# Shaping a minibinder for Tf-binding protein B

The target comes from the C-lobe and N-lobe beta barrels of Arsenophonus Tf-binding protein B and may represent a single domain. Its site combines a hydrophobic N-terminal stretch with loops, strands and a short helix bearing aromatic, aliphatic and charged side chains.

Target sequence: MKKLNIITLLTLSIGYIGFSYAATGYNKSNTSHGNYLIIGEMEEASYLFHKAEKGDPAIGVSELHGGKKIGFSGLTTYSDKDDNNVYKLGGTNSSHHPNMGSFAFAKLDDVDVFFGEWAQDNNMSSASHTAYYAGKDITPEMPNAGTAIYAIKAINDYSNNGFMTGELTADFAQNSLKGSFSHSALTMNIDADINENGSFSGKASADSIEGTTTGHFFGNNANYLAGITQFKDNHQLDTAFAGTKQ

Starting binder, with 68 residues and four helices: SLEEFIEEAMSRMNPEDRARFMSLLEQLAELIKSGDDKEEMDRVQDELMAIIKKYSSPDEVLEFLLMV

In silico complex, binder last:
């Protein structure tokens, strides 16, 4: 068989017509025009190296392959991670993909919930800095009473600062999510409302600078959460966070 | 291009790995045609990727994943 014929087969998407009853929750900061990060879910199953089914969390870049998303499953299977289980990808100028940018993201525990950052110019302090999350299985029935504490890990300029850590407290009777997380260079505060559909939205602050937060709860009994903060004129402060109920 | 990536990667492989890589590509092509053995397709893909990673930087592996 000719090498060209075999290589052409590698570009085919092979999908099943499958049912997905689980909802995927995702969002990103920094909605600038030009080259941008794409976060979402797989539109079809893709078994060739992406190891992804329809609805699985997925990521792309708008100027690469028409904004095609690829599954986090393949990325985490075939990429190396550091001692903190963070995947640092891209970051060099490539003649094949000059607009790839650089990524730092993590998988939350053993669940299909991913959170991280991207920058077009390989500089997480730049105007292109973008935070994102994507998770499978938005909580189908939110708790309506009690409180829970979530141990938080967050990503903002991970390569220089490591994880931010802290706690968020959910009050399901009052529908509030509040708390903070930090590393030596930055403290992030969250004051959000919990929505019936398993999402949350509200205020964030980075030290004294005001921004917003959005996110979702995942899994049964709201066992997990992920979200972002966004700072309209200070995208270097945009932060992705995720947590597990204690 | 994907063809250029694959040809350049193969040029760096030792003879044993190059032969194995080509054999695995042929196996994957047959599995794609049959479409009935996802577990074997995963195994073949994992072995193909292990060879690519041996001769490629992390960024080159990411480029490959974006091309396929």
């Amino acid at each position: 068989m000719k090498k060209l014929n075999i290589i052409t087969l590698l570009t085919l998407s092979i999908g099943y017509i499958g049912f997905s009853y689980a909802a995927t929750g995702y969002n990103k900061s920094n909605t600038s025009h030009g080259n941008y990060l794409i976060i979402g879910e797989m539109e079809e199953a893709s078994y060739l190296f992406h190891k992804a089914e329809k609805g699985d969390p997925a990521i792309g870049v708008s100027e690469l392959h028409g904004g095609k998303k690829i599954g986090f499953s393949g990325l985490t299977t075939y990429s190396d991670k550091d001692d903190n289980n963070v995947y640092k990808l891209g970051g060099t100028n490539s003649s094949h993909h000059p607009n790839m940018g650089s990524f730092a993201f993590a998988k939350l525990d053993d669940v299909d919930v991913f959170f991280g950052e991207w920058a077009q110019d390989n500089n997480m302090s730049s105007a292109s800095h973008t935070a994102y999350y994507a998770g499978k299985d938005i909580t189908p029935e939110m708790p309506n009473a009690g409180t829970a504490i979530y141990a938080i890990k967050a990503i903002n300029d991970y390569s220089n600062n490591g994880f931010m850590t802290g706690e968020l407290t959910a009050d399901f009777a009052q529908n509030s999510l509040k708390g903070s997380f930090s590393h030596s260079a930055l403290t992030m505060n969250i004051d959000a409302d919990i929505n019936e559909n398993g999402s949350f939205s509200g205020k964030a602050s980075a030290d004294s600078i005001e921004g917003t937060t959005t996110g979702h709860f995942f899994g049964n009994n709201a066992n997990y959460l992920a979200g972002i903060t966004q700072f309209k004129d200070n995208h270097q402060l945009d932060t992705a966070f995720a947590g597990t109920k204690q | 291009s994907l063809e250029e990536f694959i040809e350049e990667a193969m040029s760096r492989m030792n003879p044993e790995d190059r032969a194995r890589f080509m054999s695995l590509l042929e196996q994957l092509a047959e599995l794609i045609k049959s479409g009935d053995d996802k577990e074997e397709m995963d195994r073949v893909q994992d072995e193909l990727m292990a060879i690519i990673k041996k001769y490629s930087s992390p960024d080159e592996v990411l480029e490959f994943l974006l091309m396929v």

Every structure and binding outcome here comes from prediction rather than measurement. Each candidate mutates the incumbent, the best binder so far, and its mutations carry forward only if it takes over.

## Leu65 to Phe

Q: Binder Leu65, in helix 4, touches target Leu75 and Tyr78, and its backbone hydrogen-bonds to His50. How does Phe rate as a replacement?

A: Neutral for predicted binding, most likely. Phe keeps that bond and Tyr78 while trading target Leu75 for Phe49 and Gly74, apparently an even exchange.

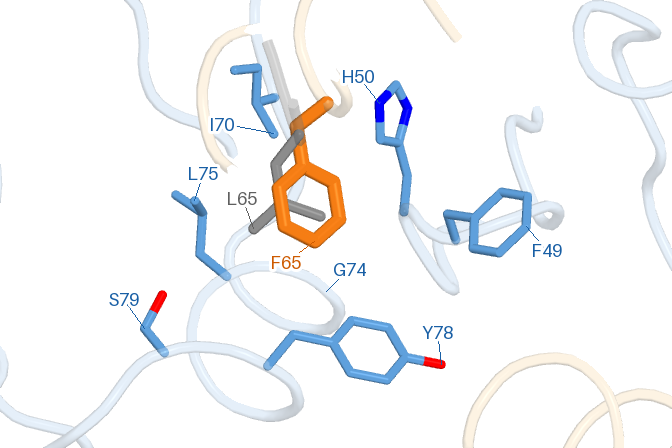
Leu65 to Phe, with the old side chain gray, the new one orange and target residues, including Phe49, His50 and Tyr78, blue. Only one of the repeated predictions is pictured each time, with dashes for its possible hydrogen bonds; the text goes by what most predictions agree on, which may be fewer bonds.

## Lys38 to His and Gln45 to Ile

Q: In binder helix 3, Lys38 touches target Tyr47, and Gln45 hydrogen-bonds to the target backbone at Tyr47 and Phe49. Do His and Ile weaken binding?

A: Not weaker, just equivalent in the prediction. His38 meets target Tyr16. Ile45 loses the hydrogen bonds but stays against target Leu48 and Phe49, where its hydrophobicity may compensate.

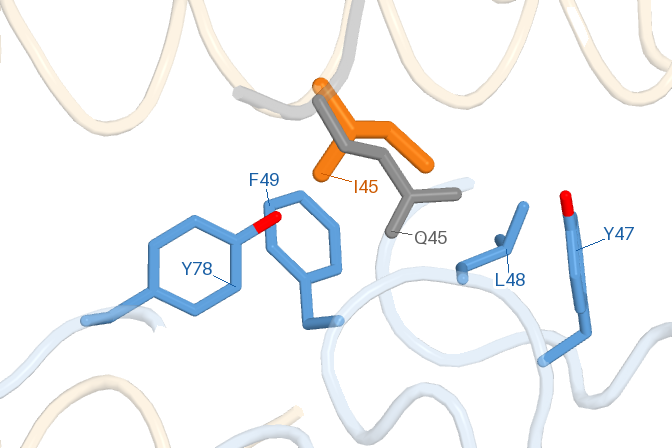
Gln45 to Ile beside target Tyr47, Leu48 and Phe49.

## Lys53 to Arg

Q: Binder Lys53, in helix 3, forms a salt bridge with target Asp80 and hydrogen-bonds to the Tyr78 backbone. Is Arg tolerated without loss of affinity?

A: Yes, and predicted affinity even improves, making this the incumbent. Arg keeps both interactions and also rests against target Tyr78, probably helped by its flat guanidinium group.

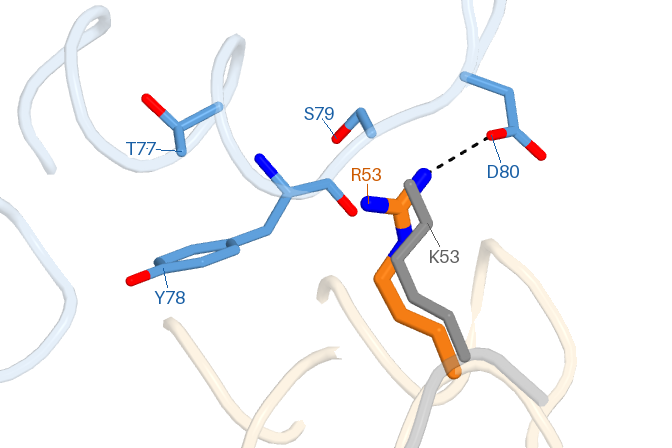
Lys53 to Arg beside target Tyr78 and Asp80.

## Asp59 to Ala and Leu65 to Phe

Q: In binder helix 4, Asp59 hydrogen-bonds to target Gly90 and Thr92, while Leu65 now touches target Phe49 and Leu75. How does the Ala and Phe candidate fare?

A: It is predicted to fare worse. Ala59 meets target His97 and Met100, and Phe65 reaches target Ile70, Gly74 and Tyr78. Since Phe65 alone is neutral in the starting design, the lost Asp59 hydrogen bonds are the likelier cause.

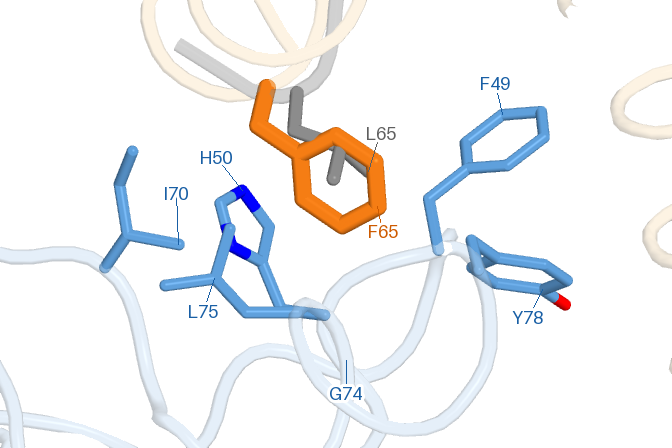
Leu65 to Phe among target His50, Ile70, Gly74 and Tyr78.

## Leu25 to Phe and Lys38 to Ile

Q: Binder Leu25, in helix 2, touches target Ile6 and Leu10, while binder Lys38 now hydrogen-bonds to target Tyr47. Do Phe and Ile make a better or a worse binder?

A: A worse binder, as modelled. Phe25 leaves target Leu10 for Leu4, Asn5 and Leu9, helix 1 contacts shift, and Ile38 loses the hydrogen bonding. Either mutation could be responsible.

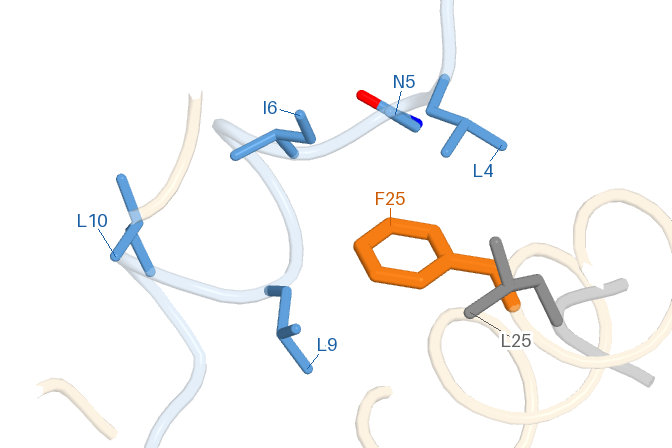
Leu25 to Phe near target Leu4, Ile6, Leu9 and Leu10.

## Glu7 to Val

Q: Binder Glu7, in helix 1, only grazes target Lys3. How does Val rate here?

A: Harmful to predicted binding, most likely. Val makes no lasting target contact. The contacts offer little explanation, though valine's poor helix-forming tendency or the lost charge might matter.

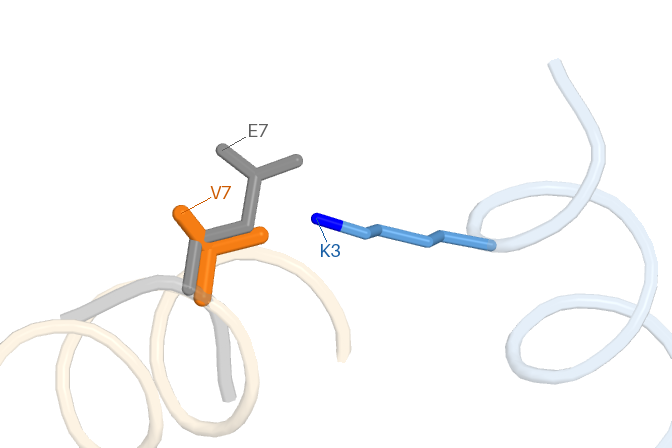
Glu7 to Val near target Lys3.

## Arg53 to Gly

Q: Binder Arg53 links helix 3 to target Tyr78 and Asp80. Does Gly make this a weaker binder?

A: Yes, a far weaker one in the prediction. The salt bridge, hydrogen bond and packing at this position all vanish, and flexible glycine may also loosen the helix.

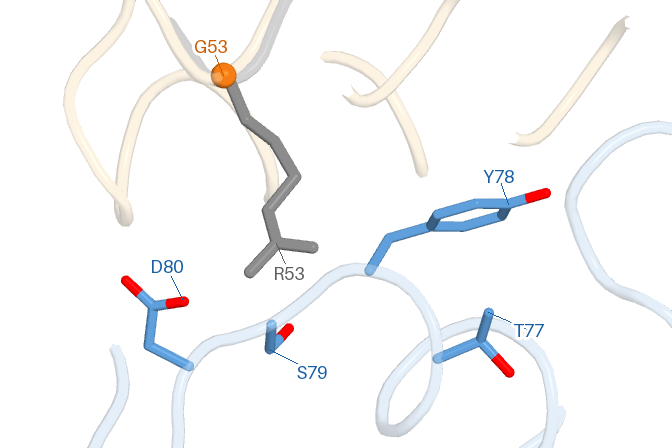
Arg53 to Gly beside target Tyr78 and Asp80.

## Lys38 to Phe

Q: Binder Lys38, in helix 3, lies against target Tyr16 and Tyr47, hydrogen-bonding to the latter. Is Phe tolerated without loss of affinity?

A: No, predicted affinity drops. Phe retains only the packing against target Tyr47, suggesting that a nonpolar ring cannot replace a polar group here.

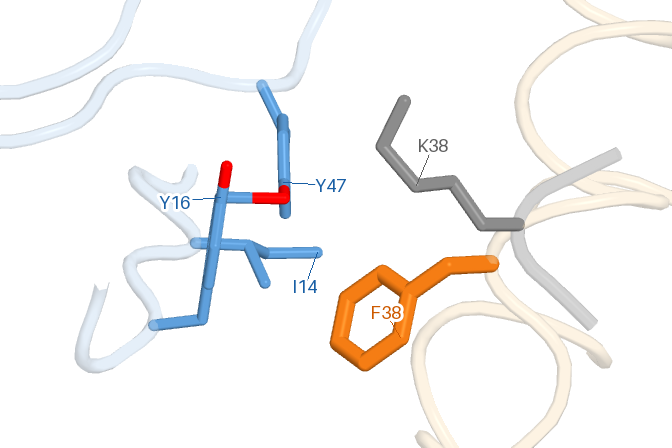
Lys38 to Phe near target Ile14, Tyr16 and Tyr47.

## Leu2 to Met

Q: Binder Leu2, early in helix 1, touches target Ile7. How does Met fare against the incumbent?

A: It fares worse in the prediction. Met moves to target Leu10 and Thr11, while binder Leu25 loses its hold on Leu10. The longer side chain may disturb neighbouring packing.

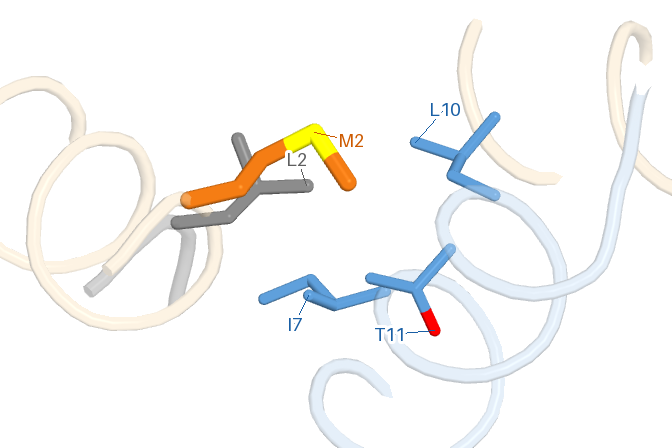
Leu2 to Met near target Ile7, Leu10 and Thr11.

## Met22 to Lys

Q: Binder Met22, in helix 2, rests against target Lys3. Does Lys make a better or a worse binder?

A: Neither; predicted binding stays comparable. Lys22 has no persistent target partner, so the original contact seems dispensable.

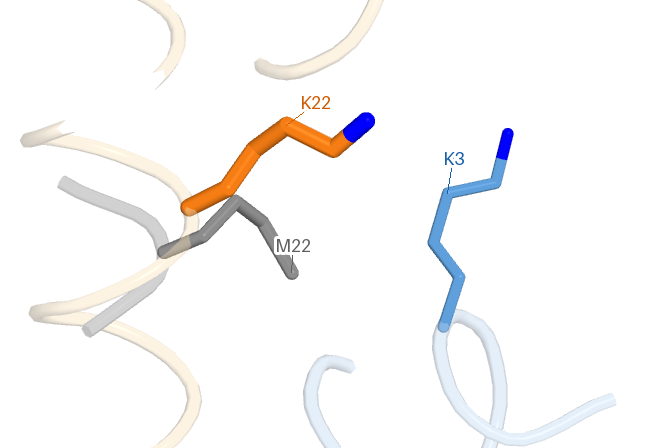
Met22 to Lys near target Lys3.

## Leu66 to Gly

Q: Binder Leu66, in helix 4, touches target His65 and Ile70, and its backbone hydrogen-bonds to Lys68. How does Gly rate?

A: Most likely harmful to modelled binding. Gly only brushes those residues, probably leaving empty the space that leucine fills.

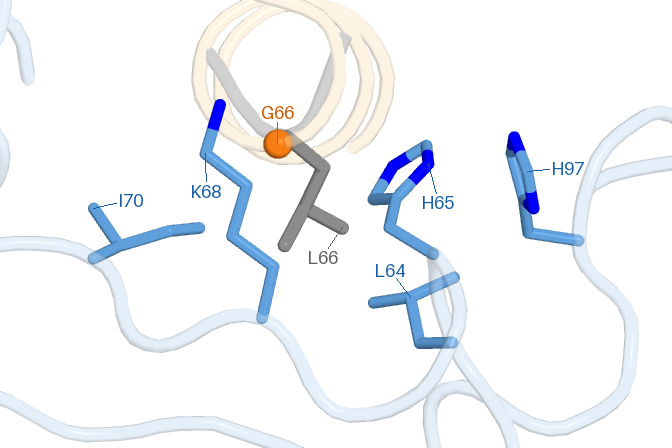
Leu66 to Gly beside target His65, Lys68 and Ile70.

## Arg53 to Trp and Leu65 to Glu

Q: Binder Arg53 engages target Tyr78 and Asp80, while binder Leu65 touches target Phe49 and Leu75. Do Trp and Glu weaken binding?

A: Yes, predicted binding is far weaker. The binder cannot be placed reliably, so its new contacts are unknown. Losing a salt bridge and putting charge into a hydrophobic patch could both contribute.

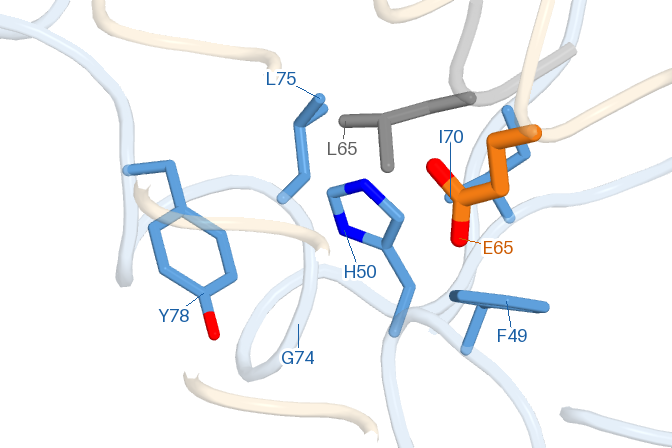
Leu65 to Glu with target Phe49, Leu75 and Tyr78.

## Lys33 to Arg and Leu66 to Lys

Q: Binder Lys33, in helix 2, scarcely reaches target Met1, while binder Leu66 touches target His65 and Ile70. Are Arg33 and Lys66 tolerated?

A: No, predicted affinity falls sharply, and no trustworthy bound arrangement emerges. A charge near target Ile70 is a plausible cause, but neither mutation is tested alone.

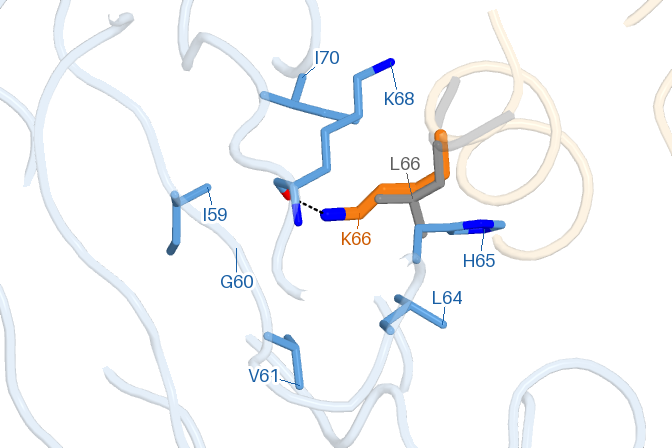
Leu66 to Lys with target Leu64, His65, Lys68 and Ile70.

## Glu3 to Gln and Leu66 to Phe

Q: Binder Glu3, in helix 1, touches target Leu4 and Ile7, while binder Leu66 meets target His65 and Ile70. How does the Gln and Phe candidate fare?

A: It fares far better in the prediction and becomes the incumbent. Gln3 keeps only target Ile7, while Phe66 nestles among target Leu64, Ile70, Met100 and Phe103. Filling this hydrophobic pocket probably helps, although this candidate cannot separate the two mutations.

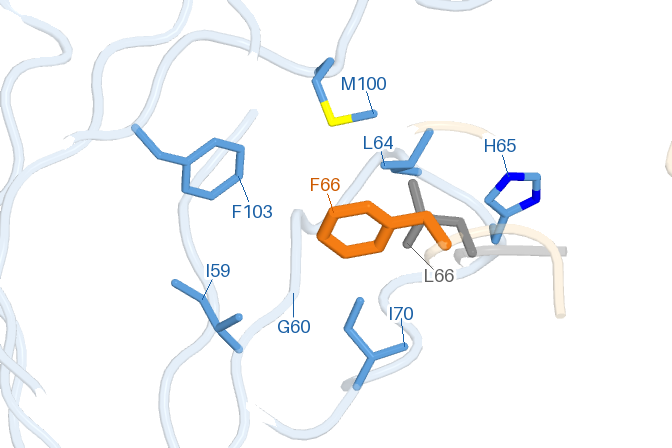
Leu66 to Phe among target Leu64, Ile70, Met100 and Phe103.

## Phe66 to Leu

Q: Binder Phe66 occupies that pocket. Does restoring Leu, with Gln3 retained, make a better or a worse binder?

A: A far worse binder, as computed. Leu reaches only target Ile70. This reversal isolates position 66 and points to the aromatic ring as the main source of the preceding gain.

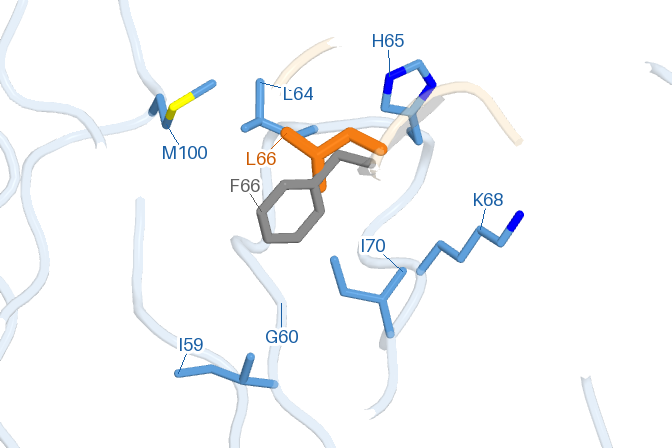
Phe66 to Leu among target Leu64, Ile70 and Met100.

## Met49 to Leu and Asp59 to Asn

Q: Binder Met49, in helix 3, touches target Phe49 and Tyr78, while binder Asp59 hydrogen-bonds to target Thr92. How do Leu and Asn rate?

A: Harmful to predicted binding, most likely. Leu49 keeps both aromatic partners, and Asn59 bonds to the target Gly90 backbone instead of Thr92. That switch may be costly, but leucine's different shape could also matter.

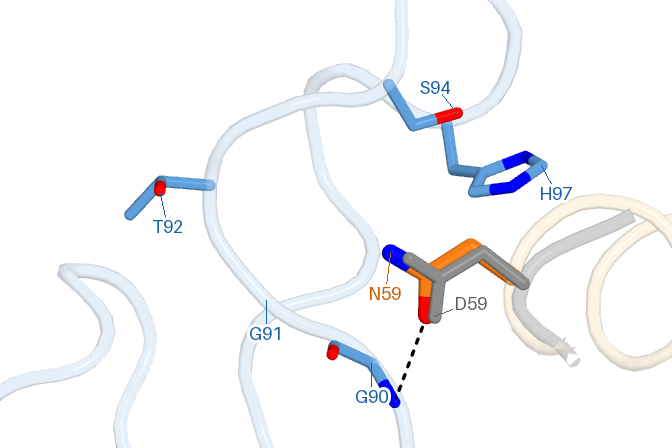
Asp59 to Asn near target Gly90 and Thr92.

## Leu2 to Ile and Phe64 to Val

Q: Binder Leu2 now touches target Leu10, and binder Phe64, in helix 4, meets target Phe49. Do Ile and Val weaken binding?

A: Yes, it is predicted to be far weaker. Ile2 loses regular target contact, the smaller Val64 still meets target Phe49, and binder Asp42 loses its salt bridge to target Lys51. Both replacements are beta-branched and may suit their helices less well, but their effects cannot be separated.

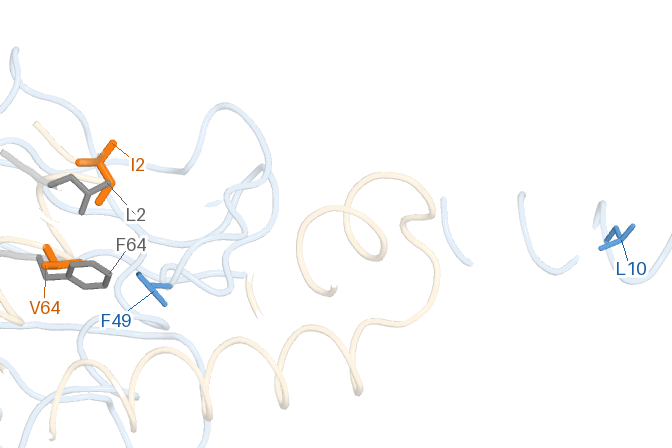
Leu2 to Ile and Phe64 to Val with target Leu10 and Phe49.

## Glu26 to Met and Phe66 to Trp

Q: Binder Glu26, in helix 2, skims target Leu4, while binder Phe66 contacts target Leu64, Ile70, Met100 and Phe103. Are Met and Trp tolerated?

A: Yes, with predicted affinity about unchanged, so the incumbent stays. Met26 grazes target Ile6. Trp66 keeps the pocket contacts and adds others, including target Ile59, Leu75 and hydrogen bonds to Lys68. The pocket seems to accept a larger ring without an evident net gain.

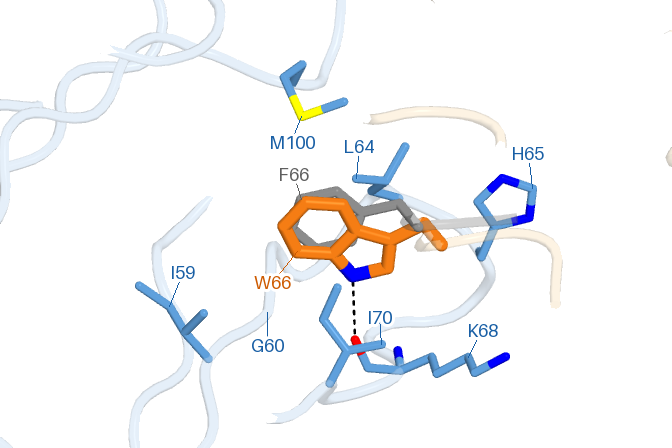
Phe66 to Trp among target Ile59, Leu64, Lys68, Ile70 and Met100.

## The resulting design

The best design carries Glu3 to Gln, Lys53 to Arg and Leu66 to Phe. It is predicted to bind far better than the start, with a confidently modelled interface.

Final sequence: SLQEFIEEAMSRMNPEDRARFMSLLEQLAELIKSGDDKEEMDRVQDELMAIIRKYSSPDEVLEFLFMV

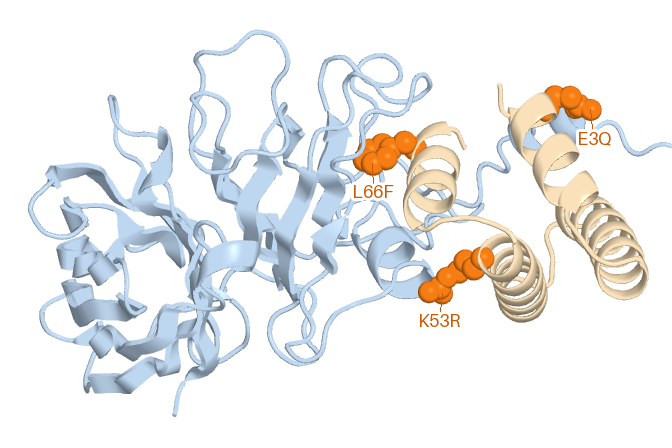
The final complex, with the target pale blue, the binder pale orange and side chains that differ from the start as orange spheres.

## What this target wants

The predictions most strongly favor an aromatic side chain at binder position 66, filling the pocket of target Leu64, Ile70, Met100 and Phe103. They also favor Arg at binder position 53, which pairs with target Asp80 while lying against Tyr78.

Elsewhere on the binder, they favor keeping hydrophobic Met49, Phe64 and Leu65 around target Phe49 and Tyr78, and Leu2 and Leu25 against the target's N-terminal helix. Polar side chains appear preferable at binder positions 38 and 59, facing target Tyr47 and Thr92. Several of these preferences rest on paired mutations and are less certain.

The predictions disfavor Gly at binder positions 53 and 66, Met at 2, Val at 7 and nonpolar residues at 38. More tentatively, they argue against placing a charge at 65 or 66.